Scientist: A loop phenylalanine sits in the middle of the site on our target, a DUF2442 domain-containing protein from Pseudomonas. The binder is an antibody Fv, numbered sequentially along each chain.

Target: MISKAKIKSVKPAPGKHALQVEFVNGKRYDVDLREHVRQFPALKPLEDLSLFATAQLGEWGFDVSWGDEIELAAVTLHRLALEQAGEVMPS

Starting binder: VH: QVQLQESGPGLVKPSETLSLTCTVSGFLDPGSGIHWVRQAPGKGLEWLGVIYLILIKSYNTPFTSRLTISVDTSKNQFSLKLSSVTAADTAVYYCARSDLDYIDHWGQGTLVTVSS VL: EIVLTQSPDFQSVTPKEKVTITCRASQSVGSDLHWYQQKPDQSPKLLIKHASESVSGIPSRFSGSGSGTDFTLTINSLEAEDAATYYCQQWYTSPLTFGQGTKLEIK

Computed backbone of the complex, before any changes:
Amino acid sequence: MISKAKIKSVKPAPGKHALQVEFVNGKRYDVDLREHVRQFPALKPLEDLSLFATAQLGEWGFDVSWGDEIELAAVTLHRLALEQAGEVMPS
Amino acid sequence: QVQLQESGPGLVKPSETLSLTCTVSGFLDPGSGIHWVRQAPGKGLEWLGVIYLILIKSYNTPFTSRLTISVDTSKNQFSLKLSSVTAADTAVYYCARSDLDYIDHWGQGTLVTVSS
Amino acid sequence: EIVLTQSPDFQSVTPKEKVTITCRASQSVGSDLHWYQQKPDQSPKLLIKHASESVSGIPSRFSGSGSGTDFTLTINSLEAEDAATYYCQQWYTSPLTFGQGTKLEIK
């Protein structure tokens, strides 16, 4: 499960609060984070799209960070990717 | 009803790592966050950071190089590690639970003294 | 980061009087401001949420008002057990921040 969620690459989607995520199994998803940025005070600074665009993949592919202050786990992105695509969660 | 209990050593030597555990009993939903807040003797409250159960983390800026907050979800245990401590890190450390709107439960706090 | 500045830092007050504590935010936080009470040697306790909303179990003499940058906590007829330190806290954006505190003492 955790190994299936390891991220190979991440790119912020231009002009919106979404990430283009490729997992190590080669599957690619657009992950919409608009509601999460709105709901979680921890992510509220990312309303600024220029800050959102600074998203960086963690050294080992298990998280995405914005600066040193904000982190989002790869397993969370994987769950969101599958849910938003209407796919069945792997067991 | 949620209950939080901090635990860890009360005395830490300078330059070492302060390690604390917050054990949470009761229900936590995906919007729940566990915050760490400290209070130096006679001083005000200082927010250190949060981890949400959906594994979103945020740290207060001065602590980003020294502070790690983590969770073991199988044990409902939340950890704080603060490296390279000095006397300035002497404080009561609280863990506290929030939903998405406010902190509604606080632990009792645990005093950590940094001294030779 | 959003700095919250409370006024006054200290106040010595007579029982039964009305007490007002202010909190000013360095930028707008809307209504995402909470008030906490901390009695000596105790953990903080939530008094007022979302600037003005009551909290179950809190005496009605405590009330809050304001929005944006200027907020007020009011104690209408102070009681001896209200001797404590009061903190405002913004919930608008990370990093979450507290005011520096207002200590109330009984004359």

Colleague: Every structure and every effect of a swap here is computed, not measured. I mark binder residues VH or VL, and the starting binder is our first template.

Scientist: VH Ile56 rests against target Phe40, Leu43 and Leu72. Is valine in its place better or worse?

Colleague: Much worse; predicted binding drops, and no reliable pose emerges. Valine is one carbon shorter and probably underfills this hydrophobic patch.

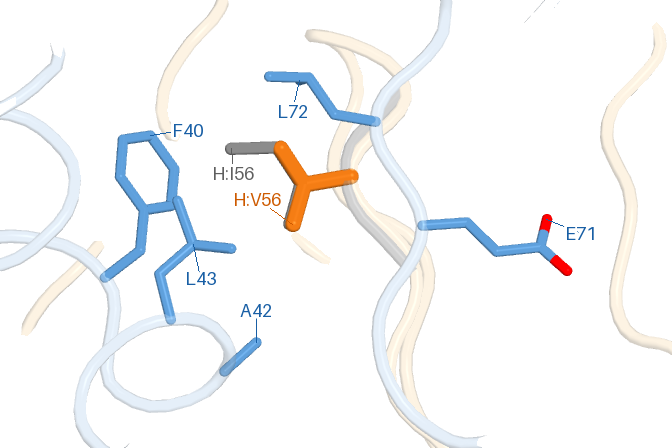
Valine (orange) in place of VH Ile56 (gray), with target Phe40, Leu43 and Leu72 (blue). Here and below, any dashes link polar atoms that lie close in one sampled model; a bond that most other predictions lack is treated as absent in the text.

Scientist: VL Ser94 touches target Ala42 and Pro45 and shares a backbone hydrogen bond with Pro41. How does phenylalanine compare?

Colleague: It probably falls far below the template. The complex becomes uncertain, perhaps because the ring cannot fit where the backbones approach so closely.

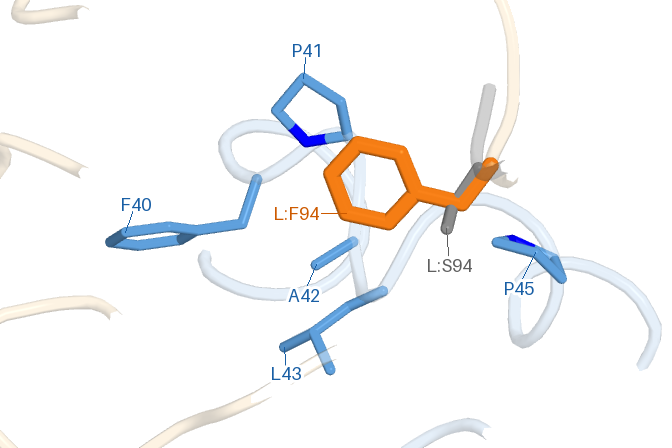
Phenylalanine in place of VL Ser94, overlaid on the template's pose, with target Pro41, Ala42 and Pro45.

Scientist: Does asparagine in place of VL Thr93, which leans on target Lys44, improve or spoil binding?

Colleague: It is predicted to spoil it badly, leaving no dependable pose. Threonine's compact, branched shape may suit the lysine's hydrocarbon stem.

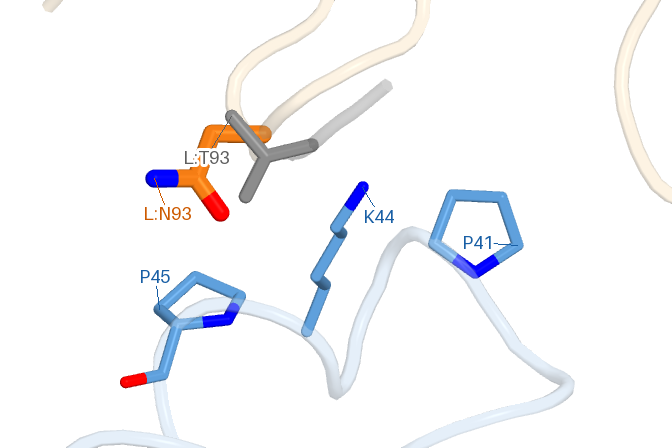
Asparagine in place of VL Thr93, with target Pro41, Lys44 and Pro45.

Scientist: VH Pro30 has no consistent target contact. Is leucine there better or worse?

Colleague: Much better; predicted binding improves, and this becomes the template. Leucine only grazes target Phe40, while VH Ile54 gains packing against target Thr76. Removing proline may let the loops settle more favorably.

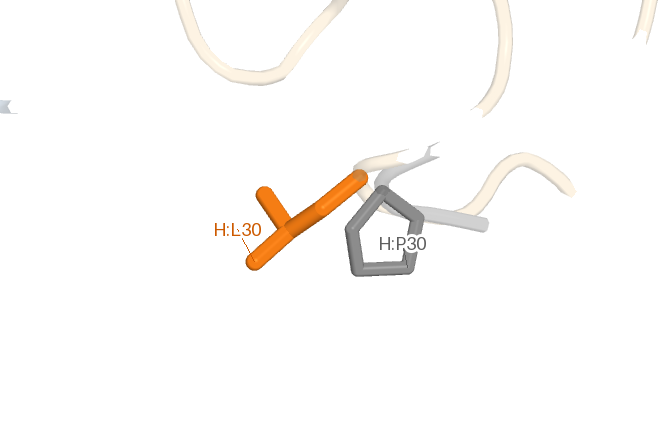
Leucine in place of VH Pro30.

Scientist: Evaluate glycine in place of VH Leu100, which lies against target Phe40.

Colleague: It probably underperforms the template by a wide margin. The contact disappears, likely leaving part of the ring without hydrophobic cover.

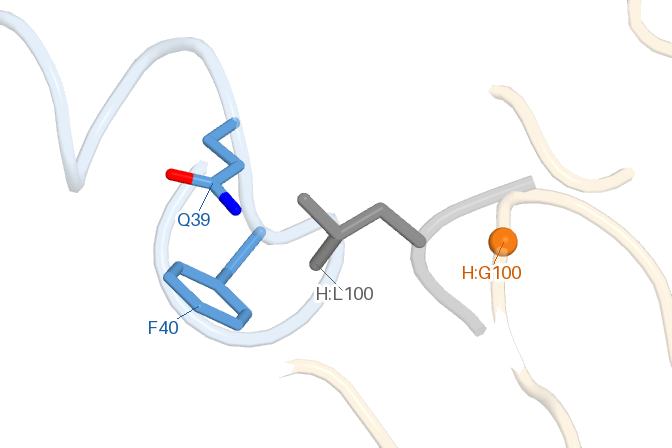
Glycine in place of VH Leu100, with target Gln39 and Phe40.

Scientist: VL Trp91 presses on target Pro41. Does glycine there help or hurt binding?

Colleague: It is predicted to help greatly, and joins the template. Glycine scarcely reaches that proline, so contacts don't explain the gain. Perhaps tryptophan crowds the interface.

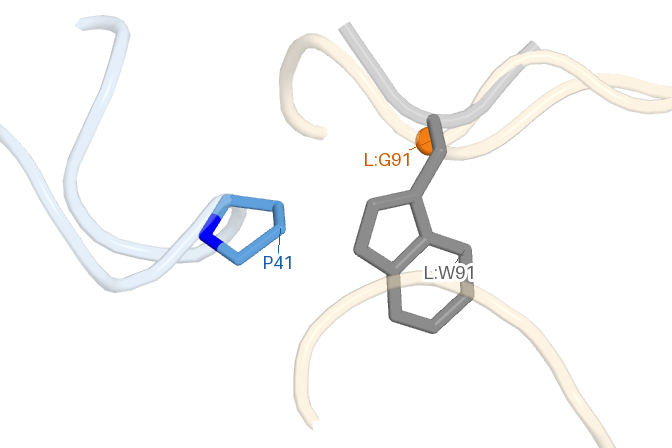
Glycine in place of VL Trp91, with target Pro41.

Scientist: Take glutamine in place of VH Leu30, leucine in place of VH Tyr52 and isoleucine in place of VL Tyr92. On the target, the originals respectively graze Phe40, cover Phe40 and Ala42, and meet Lys44. Better or worse?

Colleague: Much worse; modelled binding drops. VH Gln30 still grazes Phe40, VH Leu52 misses Ala42, and VL Ile92 only brushes Pro41 and Lys44. VH Ile54 also loses packing against Thr76, and VH Ile56 against Phe40. Looser packing may be responsible, but no single swap can be blamed.

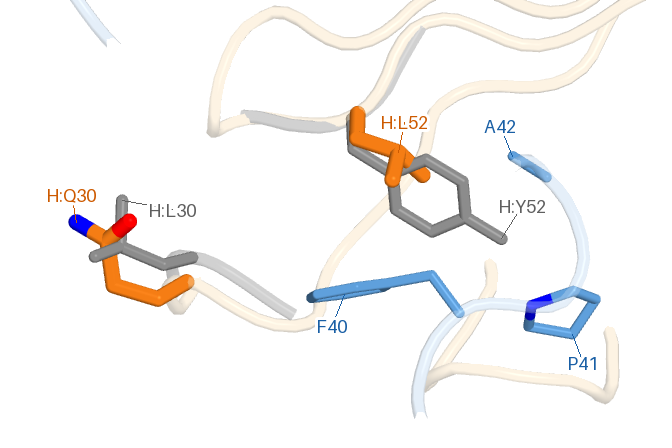
Leucine in place of VH Tyr52 and glutamine in place of VH Leu30, with target Phe40, Pro41 and Ala42.

Scientist: VH Leu55 touches target Ala73 and bonds to its backbone, VH Tyr59 pairs backbones with target Glu69, and VL Tyr92 meets target Lys44. How do valine, lysine and methionine in their respective places compare?

Colleague: Together they probably trail the template badly. Both VH positions keep their contacts, while VL Met92 only skims target Pro41 and Lys44. Losing that aromatic packing may matter, though the swaps aren't separated.

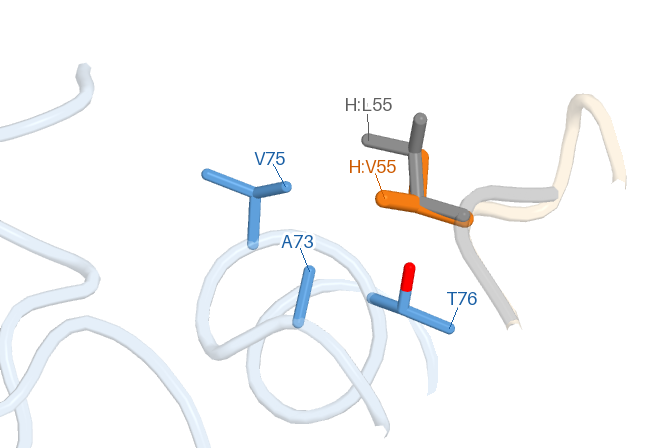
Valine in place of VH Leu55, with target Ala73, Val75 and Thr76.

Scientist: Does phenylalanine in place of VH Tyr102, which has no stable target contact, improve or spoil binding?

Colleague: Neither, by prediction, so the template stays. The ring still makes no lasting contact, suggesting the hydroxyl is dispensable. VH Ile56 loses touch with target Leu72 at no apparent cost.

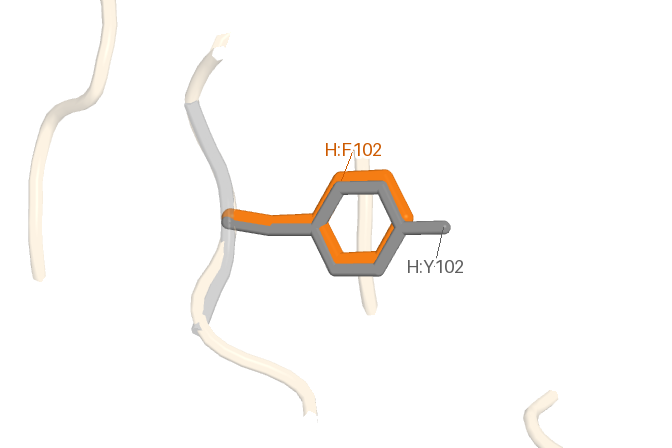
Phenylalanine in place of VH Tyr102.

Scientist: VH Lys57 meets target Glu71 through packing, a backbone bond and a salt bridge. Put phenylalanine there, with tryptophan in place of VL Tyr92, beside target Lys44, and leucine in place of VL Ser94, beside target Pro41, Ala42 and Pro45. Better or worse?

Colleague: Far worse; expected binding drops, with no trustworthy pose. Crowding in the VL loop or the lost charge pair could contribute.

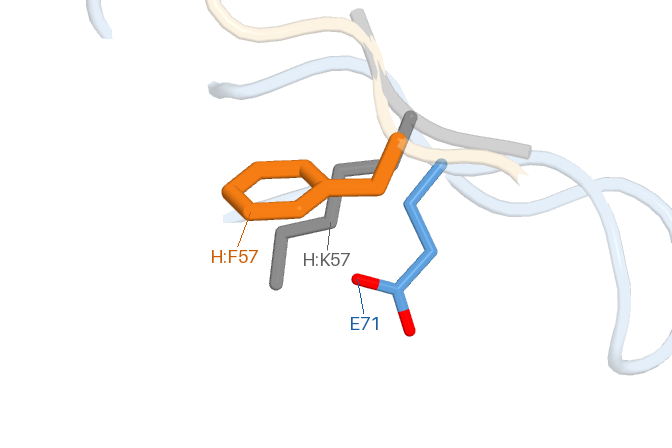
Phenylalanine in place of VH Lys57, with target Glu71.

Scientist: Evaluate leucine in place of VH Tyr59, the backbone partner of target Glu69.

Colleague: It probably matches the template, which we keep. The hydrogen bond survives, presumably because it needs no particular side chain.

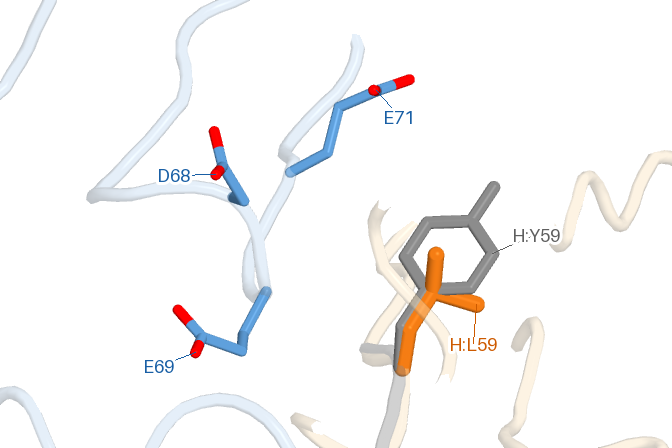
Leucine in place of VH Tyr59, with target Asp68, Glu69 and Glu71.

Scientist: VH Tyr52 covers target Phe40 and Ala42. VH Ile54 touches target Phe40 and Thr76, bonding to the latter through its own backbone. VL Gly91 grazes target Pro41. Do tryptophan, proline and valine, respectively, help or hurt binding?

Colleague: Together they are predicted to hurt severely, and the pose is unresolved. Proline restricts the backbone and cannot donate a hydrogen bond, but either enlarged side chain might also clash.

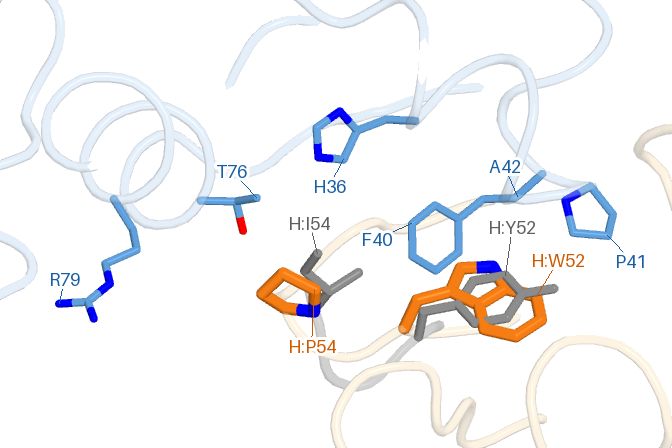
Proline in place of VH Ile54 and tryptophan in place of VH Tyr52, with target Phe40, Ala42 and Thr76.

Scientist: And arginine alone in place of VH Tyr52, over target Phe40 and Ala42? Better or worse?

Colleague: Much worse; computed binding drops, and no convincing complex forms. A flexible, charged side chain likely suits this nonpolar surface poorly.

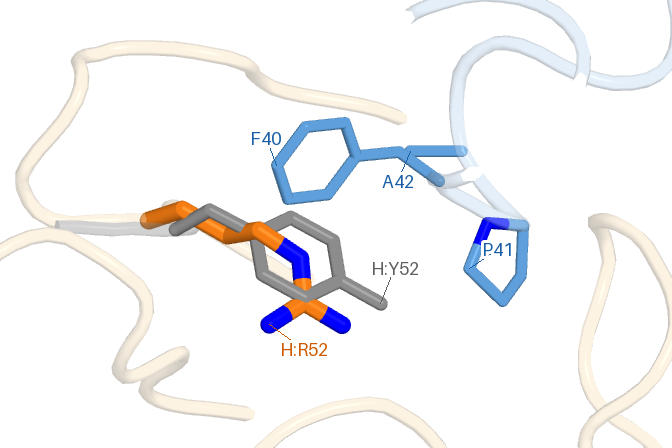
Arginine in place of VH Tyr52, with target Phe40, Pro41 and Ala42.

Scientist: VL Leu96 just brushes target Pro41. How does phenylalanine compare?

Colleague: It probably performs like the template, so leucine stays. The ring sits more fully against Pro41, but VL Ser94 loses target Pro45, and the two changes may cancel.

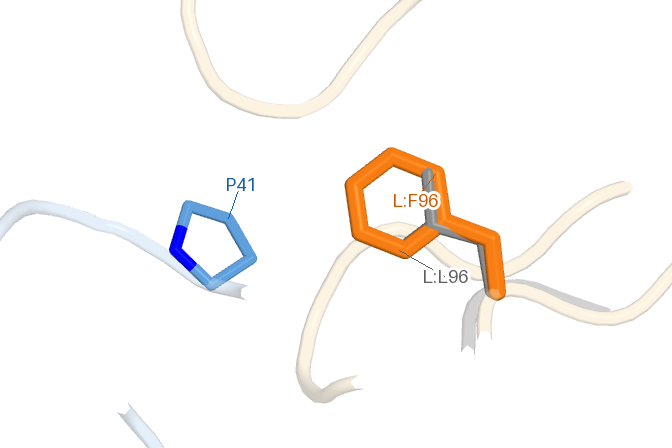
Phenylalanine in place of VL Leu96, with target Pro41.

Scientist: Does tryptophan in place of VL Thr93, against target Lys44, improve or spoil binding?

Colleague: It is expected to spoil it badly. Tryptophan meets target Pro45 instead, VL Ser94 loses that proline, and VH Lys57 loses its salt bridge to target Glu71. Since asparagine also fares poorly, threonine's shape seems to matter.

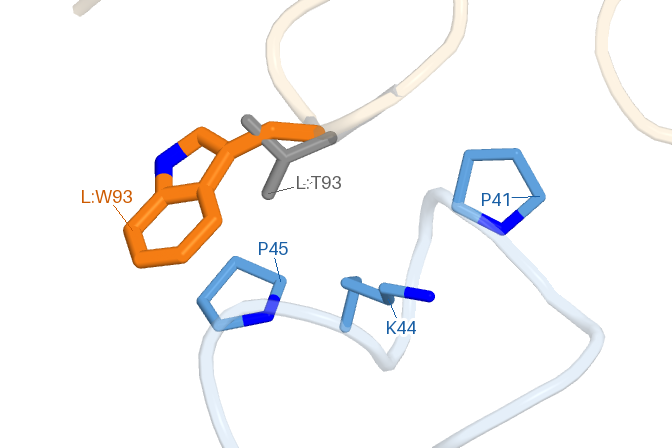
Tryptophan in place of VL Thr93, with target Pro41, Lys44 and Pro45.

Scientist: Consider tyrosine in place of VH Gly31, alanine in place of VH Ser58 and valine in place of VL Ser94. On the target, the originals respectively graze Phe40, touch Ala42, and bond to Pro41 while touching Ala42 and Pro45. Better or worse?

Colleague: Better; predicted binding improves, and all three enter the template. VH Tyr31 rests on Phe40, VH Ala58 keeps Ala42, and VL Val94 retains serine's contacts while adding packing against Pro41. The extra nonpolar contact may explain the gain, which comes despite losing the VH Lys57 salt bridge. The credit belongs to the set.

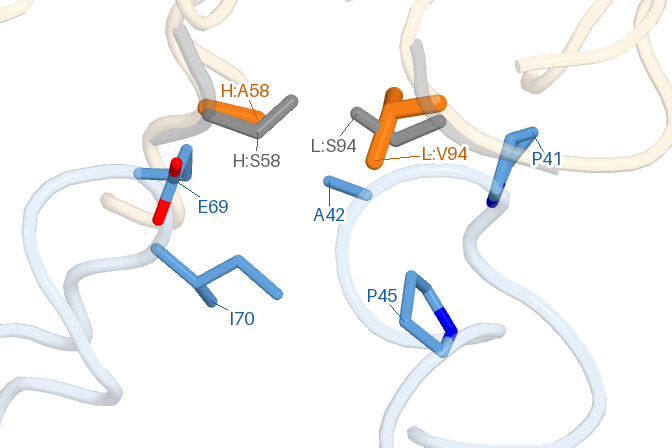
Valine in place of VL Ser94 and alanine in place of VH Ser58, with target Pro41, Ala42 and Pro45.

Scientist: Evaluate serine in place of VH Ile54, which touches target Phe40 and Thr76, with aspartates in place of VH Leu100 and VL Tyr92, which touch target Phe40 and Lys44 respectively.

Colleague: That variant probably falls far short of the template. VH Ser54 keeps Phe40 and the bond to Thr76 but loses packing on the latter, and VH Asp100 leaves Phe40 and merely skims Pro41. VL Asp92 gains a salt bridge and a backbone hydrogen bond to Lys44, and VH Tyr31 reaches target Gln39. However, VH Lys57 and VL Thr93 lose their packing, and VL Val94 its backbone bond. The new polar contacts apparently cannot offset those losses.

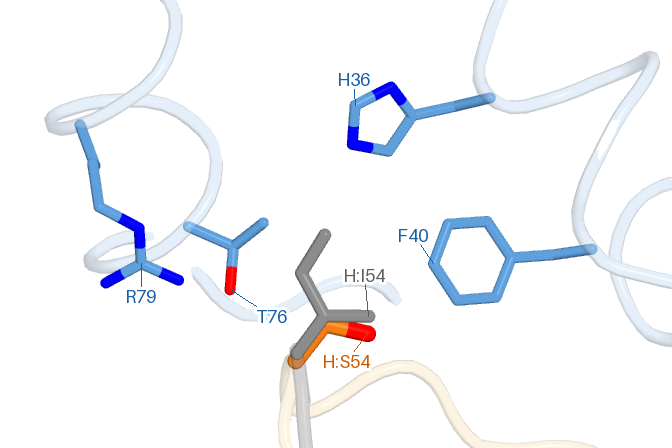
Serine in place of VH Ile54, with target His36, Phe40, Thr76 and Arg79.

Scientist: Which variant ranks highest overall?

Colleague: The one with VH Leu30, Tyr31 and Ala58, plus VL Gly91 and Val94. It is predicted to bind far better than the start, with a confidently modelled interface.

Its sequence: VH: QVQLQESGPGLVKPSETLSLTCTVSGFLDLYSGIHWVRQAPGKGLEWLGVIYLILIKAYNTPFTSRLTISVDTSKNQFSLKLSSVTAADTAVYYCARSDLDYIDHWGQGTLVTVSS VL: EIVLTQSPDFQSVTPKEKVTITCRASQSVGSDLHWYQQKPDQSPKLLIKHASESVSGIPSRFSGSGSGTDFTLTINSLEAEDAATYYCQQGYTVPLTFGQGTKLEIK

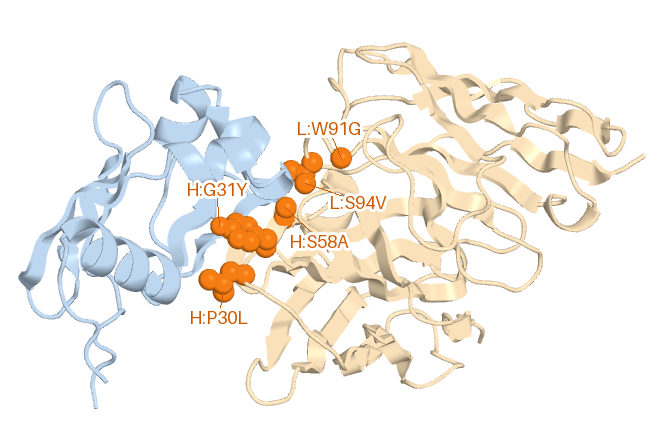
The final complex, with the target pale blue, the binder pale orange and side chains that differ from the start as orange spheres.

Scientist: So what does this target want from a binder?

Colleague: The predictions favor hydrophobic and aromatic side chains around target Phe40, supplied by VH Tyr31, Tyr52, Ile54, Ile56 and Leu100, with leucine rather than proline nearby at VH 30. Alongside, the backbones of VH 55, 57 and 59 pair with the target strand at Ala73, Glu71 and Glu69. VH 59 tolerates leucine, and the salt bridge to Glu71 appears optional.

Against the target helix from Pro41 to Pro45, they favor a close fit: glycine at VL 91, tyrosine at VL 92, threonine at VL 93, and small residues at VL 94 and VH 58, though the evidence for VL 92 and VH 58 comes only from combined swaps. They disfavor shortening VH Ile56, stripping the side chain from VH Leu100, putting arginine at VH 52, and placing large rings at VL 91, 93 or 94.